User: I want to learn what makes a nanobody better against one particular protein, an SOS response-associated peptidase family protein from Sphingomonadaceae. Its sequence, possibly just one domain, is KPLYNLRSEGRRFGNSASGGRCLIPVDGFYEFTAPEPGQKRKTKWIFTPAADGALAGDYLCIAGVWRTHESVGEAFTMLTGTPGPDVAPYHSRQVVLLSRAHWADWIAGVVPSADLIAPTPAGSLVAARA
The nanobody to begin from, numbered straight along the chain, is QVQLQESGGGLVQAGGSLRLSCAASGNTSSIYVMGWYRQAPGKEREFVAAINRDGIAYYADSVKGRFTISRDNAKNTVYLQMNSLKPEDTAVYYCASNTGRYWGQGTQVTVSS

Co-folded model of the target and the binder:
């Protein structure tokens, strides 16, 4: 059950019996920009992998964390951070995306999260009006 | 359905200036972000600058203070003013829209020492 986004800056994320790191596979993610002139609704954009970029592949993986909580059971959240150049013109925050080379290291919990979390490199994503 | 055409590339001495233009045609109402990427021989394509429809600009660290991106929404045209050029700026410069959904064919910029 997705509840909310968690800012990743200045935090450490590890594995334990009651919580840990996870990967959240998605086909793409959405961002919204101010309404076009004459429109009331925000403009919706979908970001998907660029075919020749650092995140090339059939899907994206968002870095997440899960915890067992006494009132809700297991729950997870998606981490956010500083947007890369592909997203920055659309929104001031971005979900943390991990390249395939880092998925195992993230899940295993042996590499510090700060060494894996970084703004997405330019050319990793393409945007289309959704 | 969007076509992008770059112009303004050429040969210039180090310390000189060039202004690149990129005109968009076709379904231009779908364009929110326009920008520039560059690729030098044997290197990966890198981000240079982008500007959204509201005129807010973003720059790679390597060009801040030297390059200025601007936009004329009425003409569907974006400009890249490149000052204090260095040999390291030598590359093919590509106009792109909506974070690389549409690309121009590129214009060569060569900065001689």
């Amino acid at each position: 059950k997705p509840l909310y986004n968690l800012r990743s800056e200045g935090r450490r994320f590890g594995n334990s019996a009651s919580g840990g790191r996870c990967l959240i596979p998605v086909d793409g993610f959405y961002e919204f920009t101010a309404p076009e002139p004459g429109q009331k609704r925000k403009t919706k954009w979908i970001f998907t992998p660029a075919a020749d970029g650092a995140l090339a592949g059939d899907y994206l993986c968002i870095a997440g964390v899960w915890r067992t909580h006494e009132s809700v059971g297991e729950a997870f959240t998606m981490l956010t951070g500083t947007p890369g150049p592909d997203v920055a013109p659309y929104h001031s925050r971005q979900v943390v995306l991990l390249s395939r080379a880092h998925w195992a290291d993230w899940i295993a919990g042996v590499v510090p999260s700060a060494d894996l979390i970084a703004p997405t490199p330019a050319g990793s994503l393409v945007a289309a009006r959704a | 359905q969007v076509q992008l055409q770059e112009s303004g590339g050429g040969l210039v001495q180090a310390g000189g200036s060039l202004r690149l233009s990129c005109a968009a045609s076709g379904n231009t109402s779908s364009i929110y972000v326009m920008g520039w990427y560059r690729q030098a021989p044997g290197k990966e394509r890198e981000f240079v600058a982008a500007i959204n429809r509201d005129g807010i600009a973003y720059y790679a660290d390597s060009v801040k203070g030297r390059f200025t991106i601007s936009r004329d929404n009425a003409k569907n045209t974006v400009y890249l003013q490149m000052n204090s050029l260095k040999p390291e700026d030598t590359a093919v410069y590509y106009c792109a829209s909506n974070t690389g959904r549409y690309w121009g064919q590129g214009t060569q910029v060569t900065v001689s020492s």
Where does it sit?

Expert: The modelled site is a mostly nonpolar patch. On the target, strands supply T33, W45 and the run from L125 to R129, a short helix supplies A88, P89 and Y90, and loops add E36, P37, P85, D86, A122 and G123. The charges worth remembering are E36 and D86, both negative, and R129, positive. Structures and binding effects alike come from a prediction model scoring its own interfaces; none of this is measured.

User: Start with CDR1. What if S goes to P at position 30 and V to L at position 33?

Expert: In the template, S30 makes only slight contact with the target's W45 and R129, while V33 rests against P89 and Y90. The double variant ranks worse, so the template stays. The model finds no reliable placement for either new side chain, so the contacts can't say why. Leucine is larger than valine and proline is stiffer than serine; either could disturb the fit, and the pair doesn't separate them.

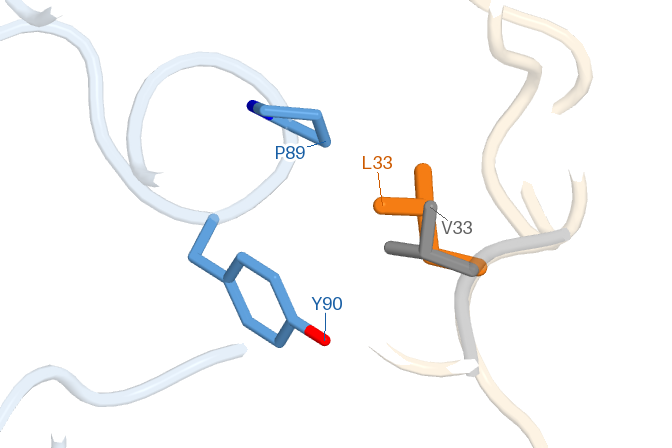
V33L in close-up, with the old side chain in gray, the new one in orange and the target's P89 and Y90 in blue. The close-ups each come from a single predicted structure, whose polar contacts are dashed; the text counts only contacts that most of the models share.

User: Next, two tyrosines at once: Y to N at position 32 in CDR1, and Y to W at position 58 in CDR2.

Expert: Both are busy. Y32 lies against the target's T33, W45 and Y90. Y58 covers A88 and P89, and its side chain hydrogen-bonds to the backbone of A88. Changing both ranks worse, and the template is kept. Neither replacement settles into a trustworthy position. Asparagine has no ring to lay against W45 and Y90, which may be part of the cost, but the tryptophan could share the blame.

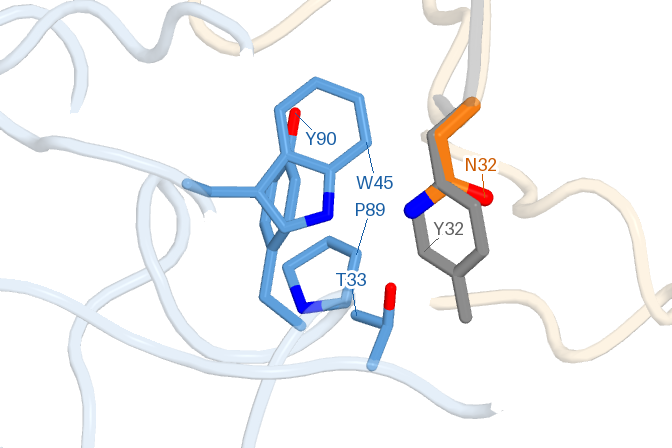
Y32N laid onto the template's pose, with the target's T33, W45, P89 and Y90.

User: And CDR3? Try R to W at position 101.

Expert: R101 packs against the target's A128 in this template. On its own, the mutation ranks worse, and R101 stays. The tryptophan has no dependable pose, so the reason is open; perhaps its bulk doesn't suit the loop as it stands here.

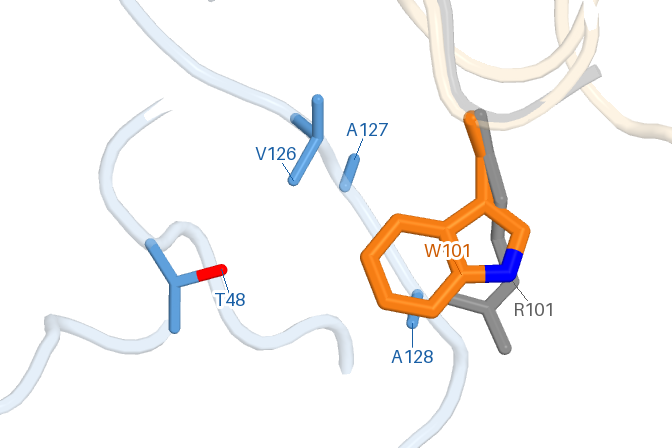
R101W in close-up, with the target's T48, V126, A127 and A128.

User: Staying in CDR3, what about T to P at position 99?

Expert: T99 touches the target's D86, and its side chain hydrogen-bonds to that residue's backbone. Proline's side chain can't make such a bond. The variant ranks better and becomes the new template. P99 now packs on W45 and A128. Nearby, the binder's N98 packs on A127 and bonds to its backbone through its side chain, and G100 pairs with A127 backbone to backbone. One bond is lost, from the backbone of S29 to R129. A likely reason is that a nonpolar ring suits W45 and A128 better than a polar threonine does.

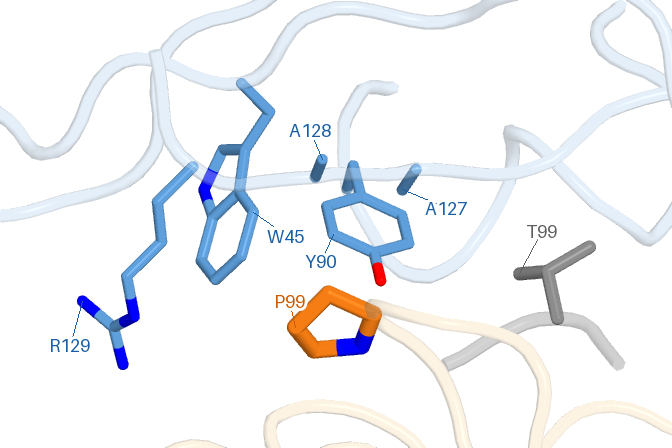
T99P, with the old binder laid onto the new pose, beside the target's W45, Y90, A127, A128 and R129.

User: With P99 in place, go back to the tyrosines: Y to L at position 32 and Y to E at position 58.

Expert: Their roles are unchanged: Y32 on T33, W45 and Y90, and Y58 on A88 and P89 with its bond to the backbone of A88. This variant ranks far worse, and the template stands. Neither new side chain is placed with confidence. Leucine is greasy but not aromatic, and glutamate brings a negative charge to a nonpolar spot. Both are plausible problems, and they can't be told apart here.

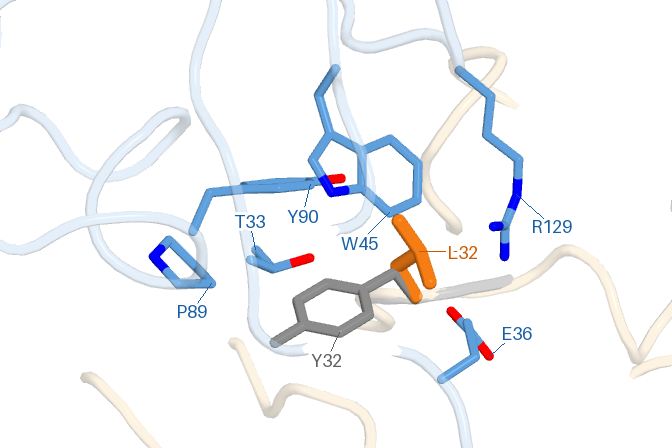
Y32L laid onto the template's pose, with the target's T33, E36, W45, P89, Y90 and R129.

User: Then Y to K at position 32, together with G to S at position 100?

Expert: Here the same Y32 contacts are at stake, along with G100's backbone pairing to the target's A127. The result is again far worse, so both original residues remain. The model is unsure where K32 and S100 go. Lysine swaps an aromatic ring for a flexible, charged chain, a poor match for W45 and Y90, though the serine may also contribute.

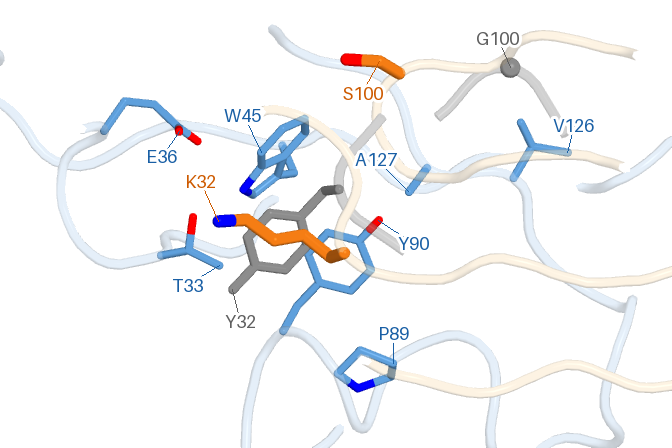
Y32K and G100S in close-up, with the target's T33, E36, W45, P89, Y90, V126 and A127.

User: What about Y to N at position 32 with R to D at position 53?

Expert: R53, in CDR2, forms a salt bridge with the target's E36, although it also sits near R129, which carries the same charge. The pair ranks far worse and is dropped. No firm contacts are predicted for N32 or D53. Aspartate would put a negative charge where E36 is already negative, so repulsion is a reasonable suspect, but the loss of Y32 is mixed in.

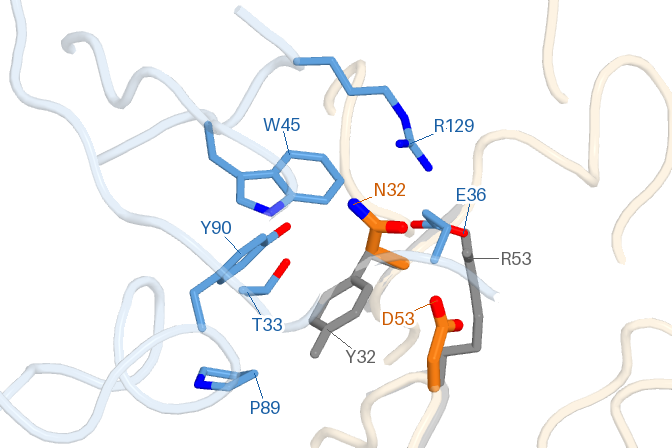
Y32N and R53D laid onto the template's pose, with the target's T33, E36, W45, P89, Y90 and R129.

User: Could position 32 be tested alone, with Y to Q?

Expert: Yes, and this one isolates the tyrosine that packs on T33, W45 and Y90. The single mutation ranks far worse, so Y32 is kept. Q32 has no well-defined pose. Glutamine is polar and lacks a ring, so it probably can't replace the tyrosine's packing against the target's two aromatic residues.

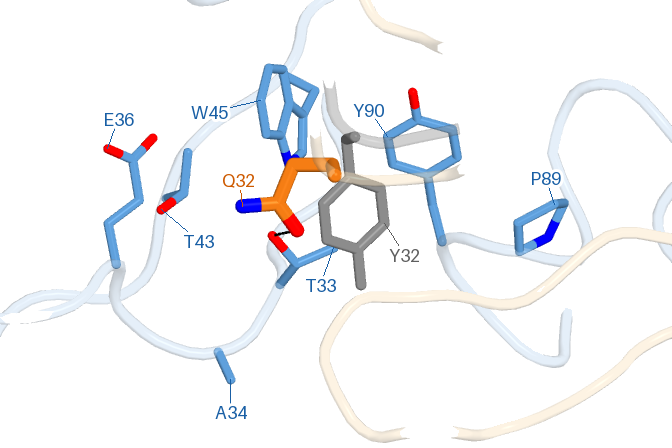
Y32Q in close-up, with the target's T33, A34, E36, T43, W45, P89 and Y90.

User: Now position 58 alone, Y to I.

Expert: That gives up an aromatic ring and the side-chain bond to the backbone of A88. The variant ranks about the same, and the template keeps Y58. I58 still covers A88 and P89 and adds P85. In CDR3, P99 moves from W45 to D86, and R101 gains a bond to the backbone of A127. The likely reading is that isoleucine's greasy contact roughly makes up for the lost hydrogen bond.

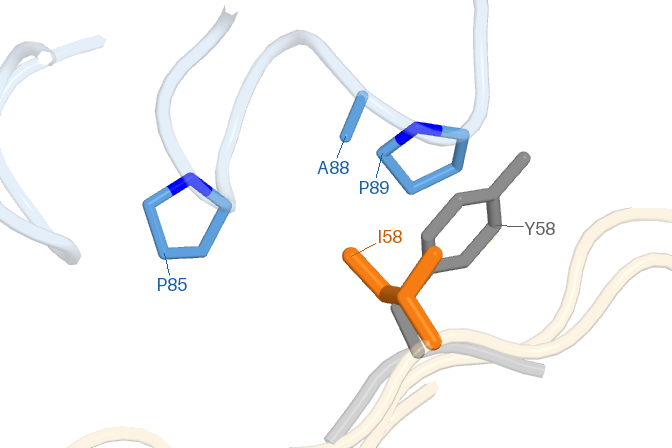
Y58I in close-up, with the target's P85, A88 and P89.

User: Try N to T at position 52 and R to G at position 101.

Expert: N52, in CDR2, uses its side chain to bond to the backbone of the target's P89. In the current template R101 does more than it did at the start: it forms a salt bridge with D86, bonds to the backbones of G123 and L125, and packs on G123 and V126. The double variant ranks far worse, and neither mutation is carried forward. Neither new residue gets a clear placement. Glycine has no side chain to make any of R101's contacts, which probably hurts, but the share due to N52T is unknown.

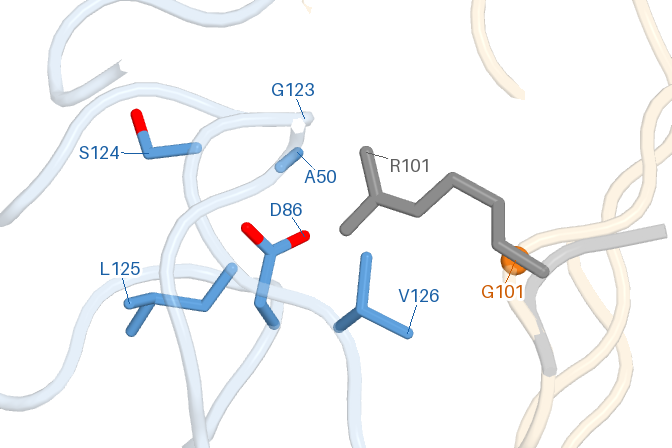
R101G in close-up, with the target's A50, D86, G123, S124, L125 and V126.

User: Would a different aromatic work at position 32? Say Y to W there, with Y to R at position 58.

Expert: W32 would keep a ring facing T33, W45 and Y90, while R58 would replace the tyrosine over A88 and P89. The pair ranks far worse, and the template is unchanged. Both new side chains are left without a confident position. Tryptophan may be too large for the space Y32 fills, or arginine's charge may not suit the nonpolar surface; this variant can't decide between them.

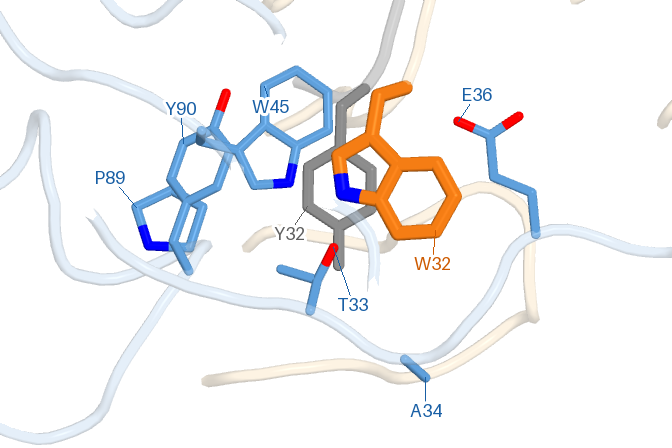
Y32W in close-up, with the target's T33, A34, E36, W45, P89 and Y90.

User: And Y to G at position 58, by itself?

Expert: This removes the whole side chain that packs on A88 and P89 and bonds to the backbone of A88. It ranks far worse, so Y58 stays. The pose around G58 is unreliable. Next to the isoleucine result, the simplest inference is that this position needs a side chain with some bulk to cover the patch.

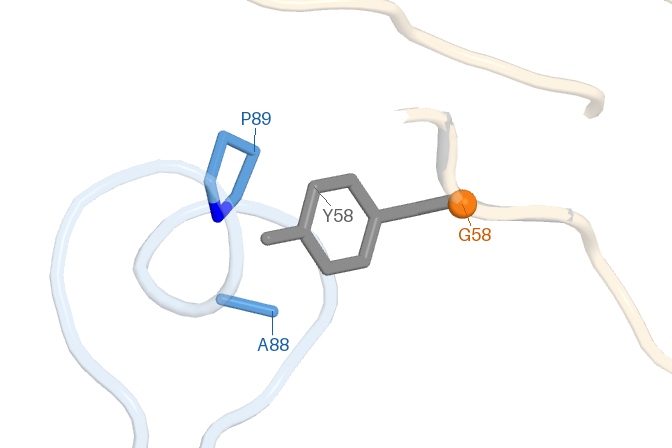
Y58G laid onto the template's pose, with the target's A88 and P89.

User: Then I to N at position 56, combined with Y to I at position 58?

Expert: I56, also in CDR2, has no steady contact with the target, and Y58 has the role already described. Together the mutations rank better, and both enter the new template. I58 packs on P85, A88 and P89, while N56 still touches nothing steadily. Elsewhere, the backbone of S29 bonds to R129 again and N52 packs on P89, while Y37 loses a bond to D86. Since Y58I alone made little difference, N56 or the combination may matter, but the contacts don't show how.

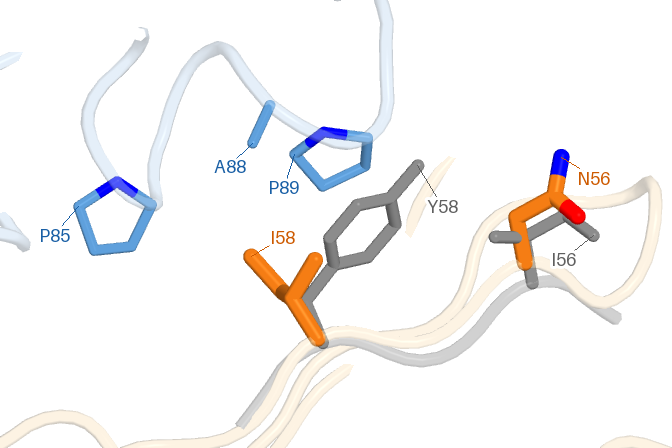
Y58I and I56N in close-up, with the target's P85, A88 and P89.

User: On that template, what do Y to I at position 32 and I to L at position 58 do?

Expert: Y32 still packs on T33, W45 and Y90, and I58 on P85, A88 and P89. The variant ranks far worse, and both residues are retained. The model can't place either replacement reliably. Leucine is close to isoleucine in size and greasiness, so losing the ring at position 32 looks the likelier cause, though the pair doesn't prove it.

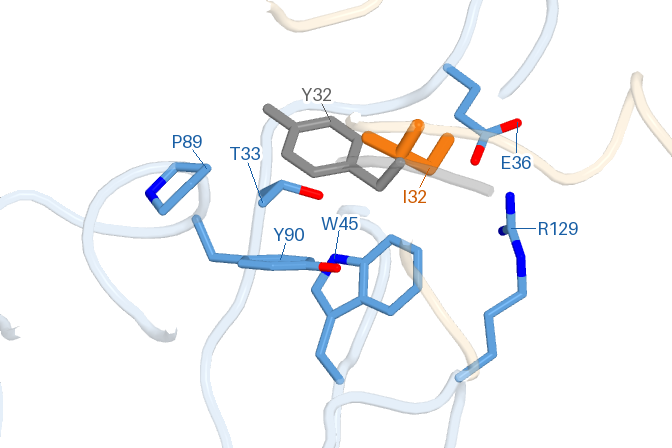
Y32I in close-up, with the target's T33, E36, W45, P89, Y90 and R129.

User: Last pair: S to A at position 30 and R to W at position 101.

Expert: S30 only grazes W45 and R129, and in this template R101 packs on V126. The variant ranks better and becomes the template. W101 packs on G123, and its side chain bonds to the backbone of L125. The backbone of A30 takes over the bond to R129 from S29, and P99 packs on W45 again. In exchange, F47 leaves A122 and N52 no longer packs on P89. R101W ranked worse on the starting design, so its surroundings seem to matter; whether A30 or the earlier mutations make the difference is unresolved.

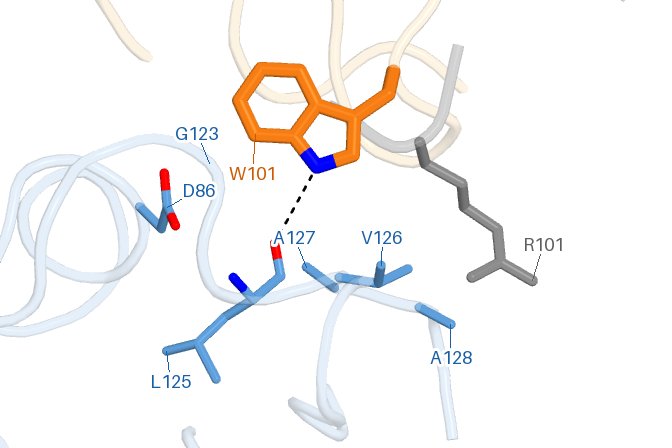
R101W in close-up, with the target's D86, G123, L125, V126, A127 and A128.

User: So which design comes out on top?

Expert: This last one, which ranks far better than the starting nanobody. It carries S30A, I56N, Y58I, T99P and R101W, and its predicted interface is held with moderate confidence. Whether it really binds is unknown. Its sequence is QVQLQESGGGLVQAGGSLRLSCAASGNTSAIYVMGWYRQAPGKEREFVAAINRDGNAIYADSVKGRFTISRDNAKNTVYLQMNSLKPEDTAVYYCASNPGWYWGQGTQVTVSS

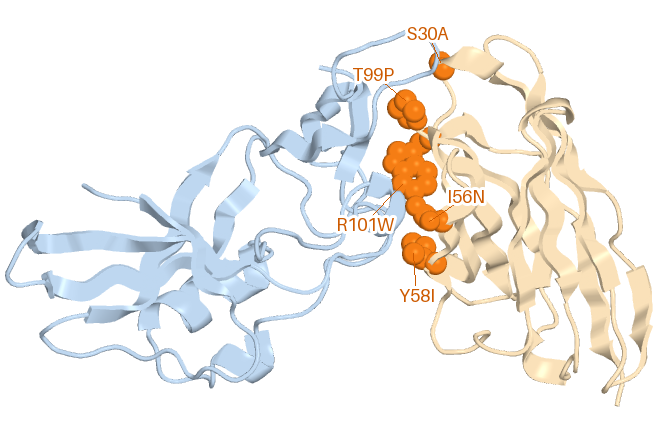
The whole final complex, with the target in pale blue, the binder in pale orange and the side chains that differ from the start as orange spheres.

User: What does this target want from a binder, then?

Expert: The predictions favor tyrosine at position 32, against T33, W45 and Y90. Glutamine alone ranks far worse there, and every variant that replaces Y32 loses ground, though the others carry a second mutation. At position 58 they favor a side chain that covers A88 and P89: tyrosine and isoleucine rank about equally when swapped alone, while glycine is far worse. Charged residues there look risky, but were only tried alongside changes at position 32.

In CDR3, proline at position 99 is the clearest single gain, giving W45 a nonpolar partner. Tryptophan at position 101 is favored only in the later setting, with A30 beside it, so it shouldn't be treated as a general rule. Glycine there is best avoided, with the caution that it was tested together with N52T.

It also seems sensible to keep N52 for its bond to the backbone of P89, R53 for its salt bridge with E36, and V33 for its packing on P89 and Y90. None of those was tested alone. N56 belongs to a better-ranked pair, but its contribution remains unexplained.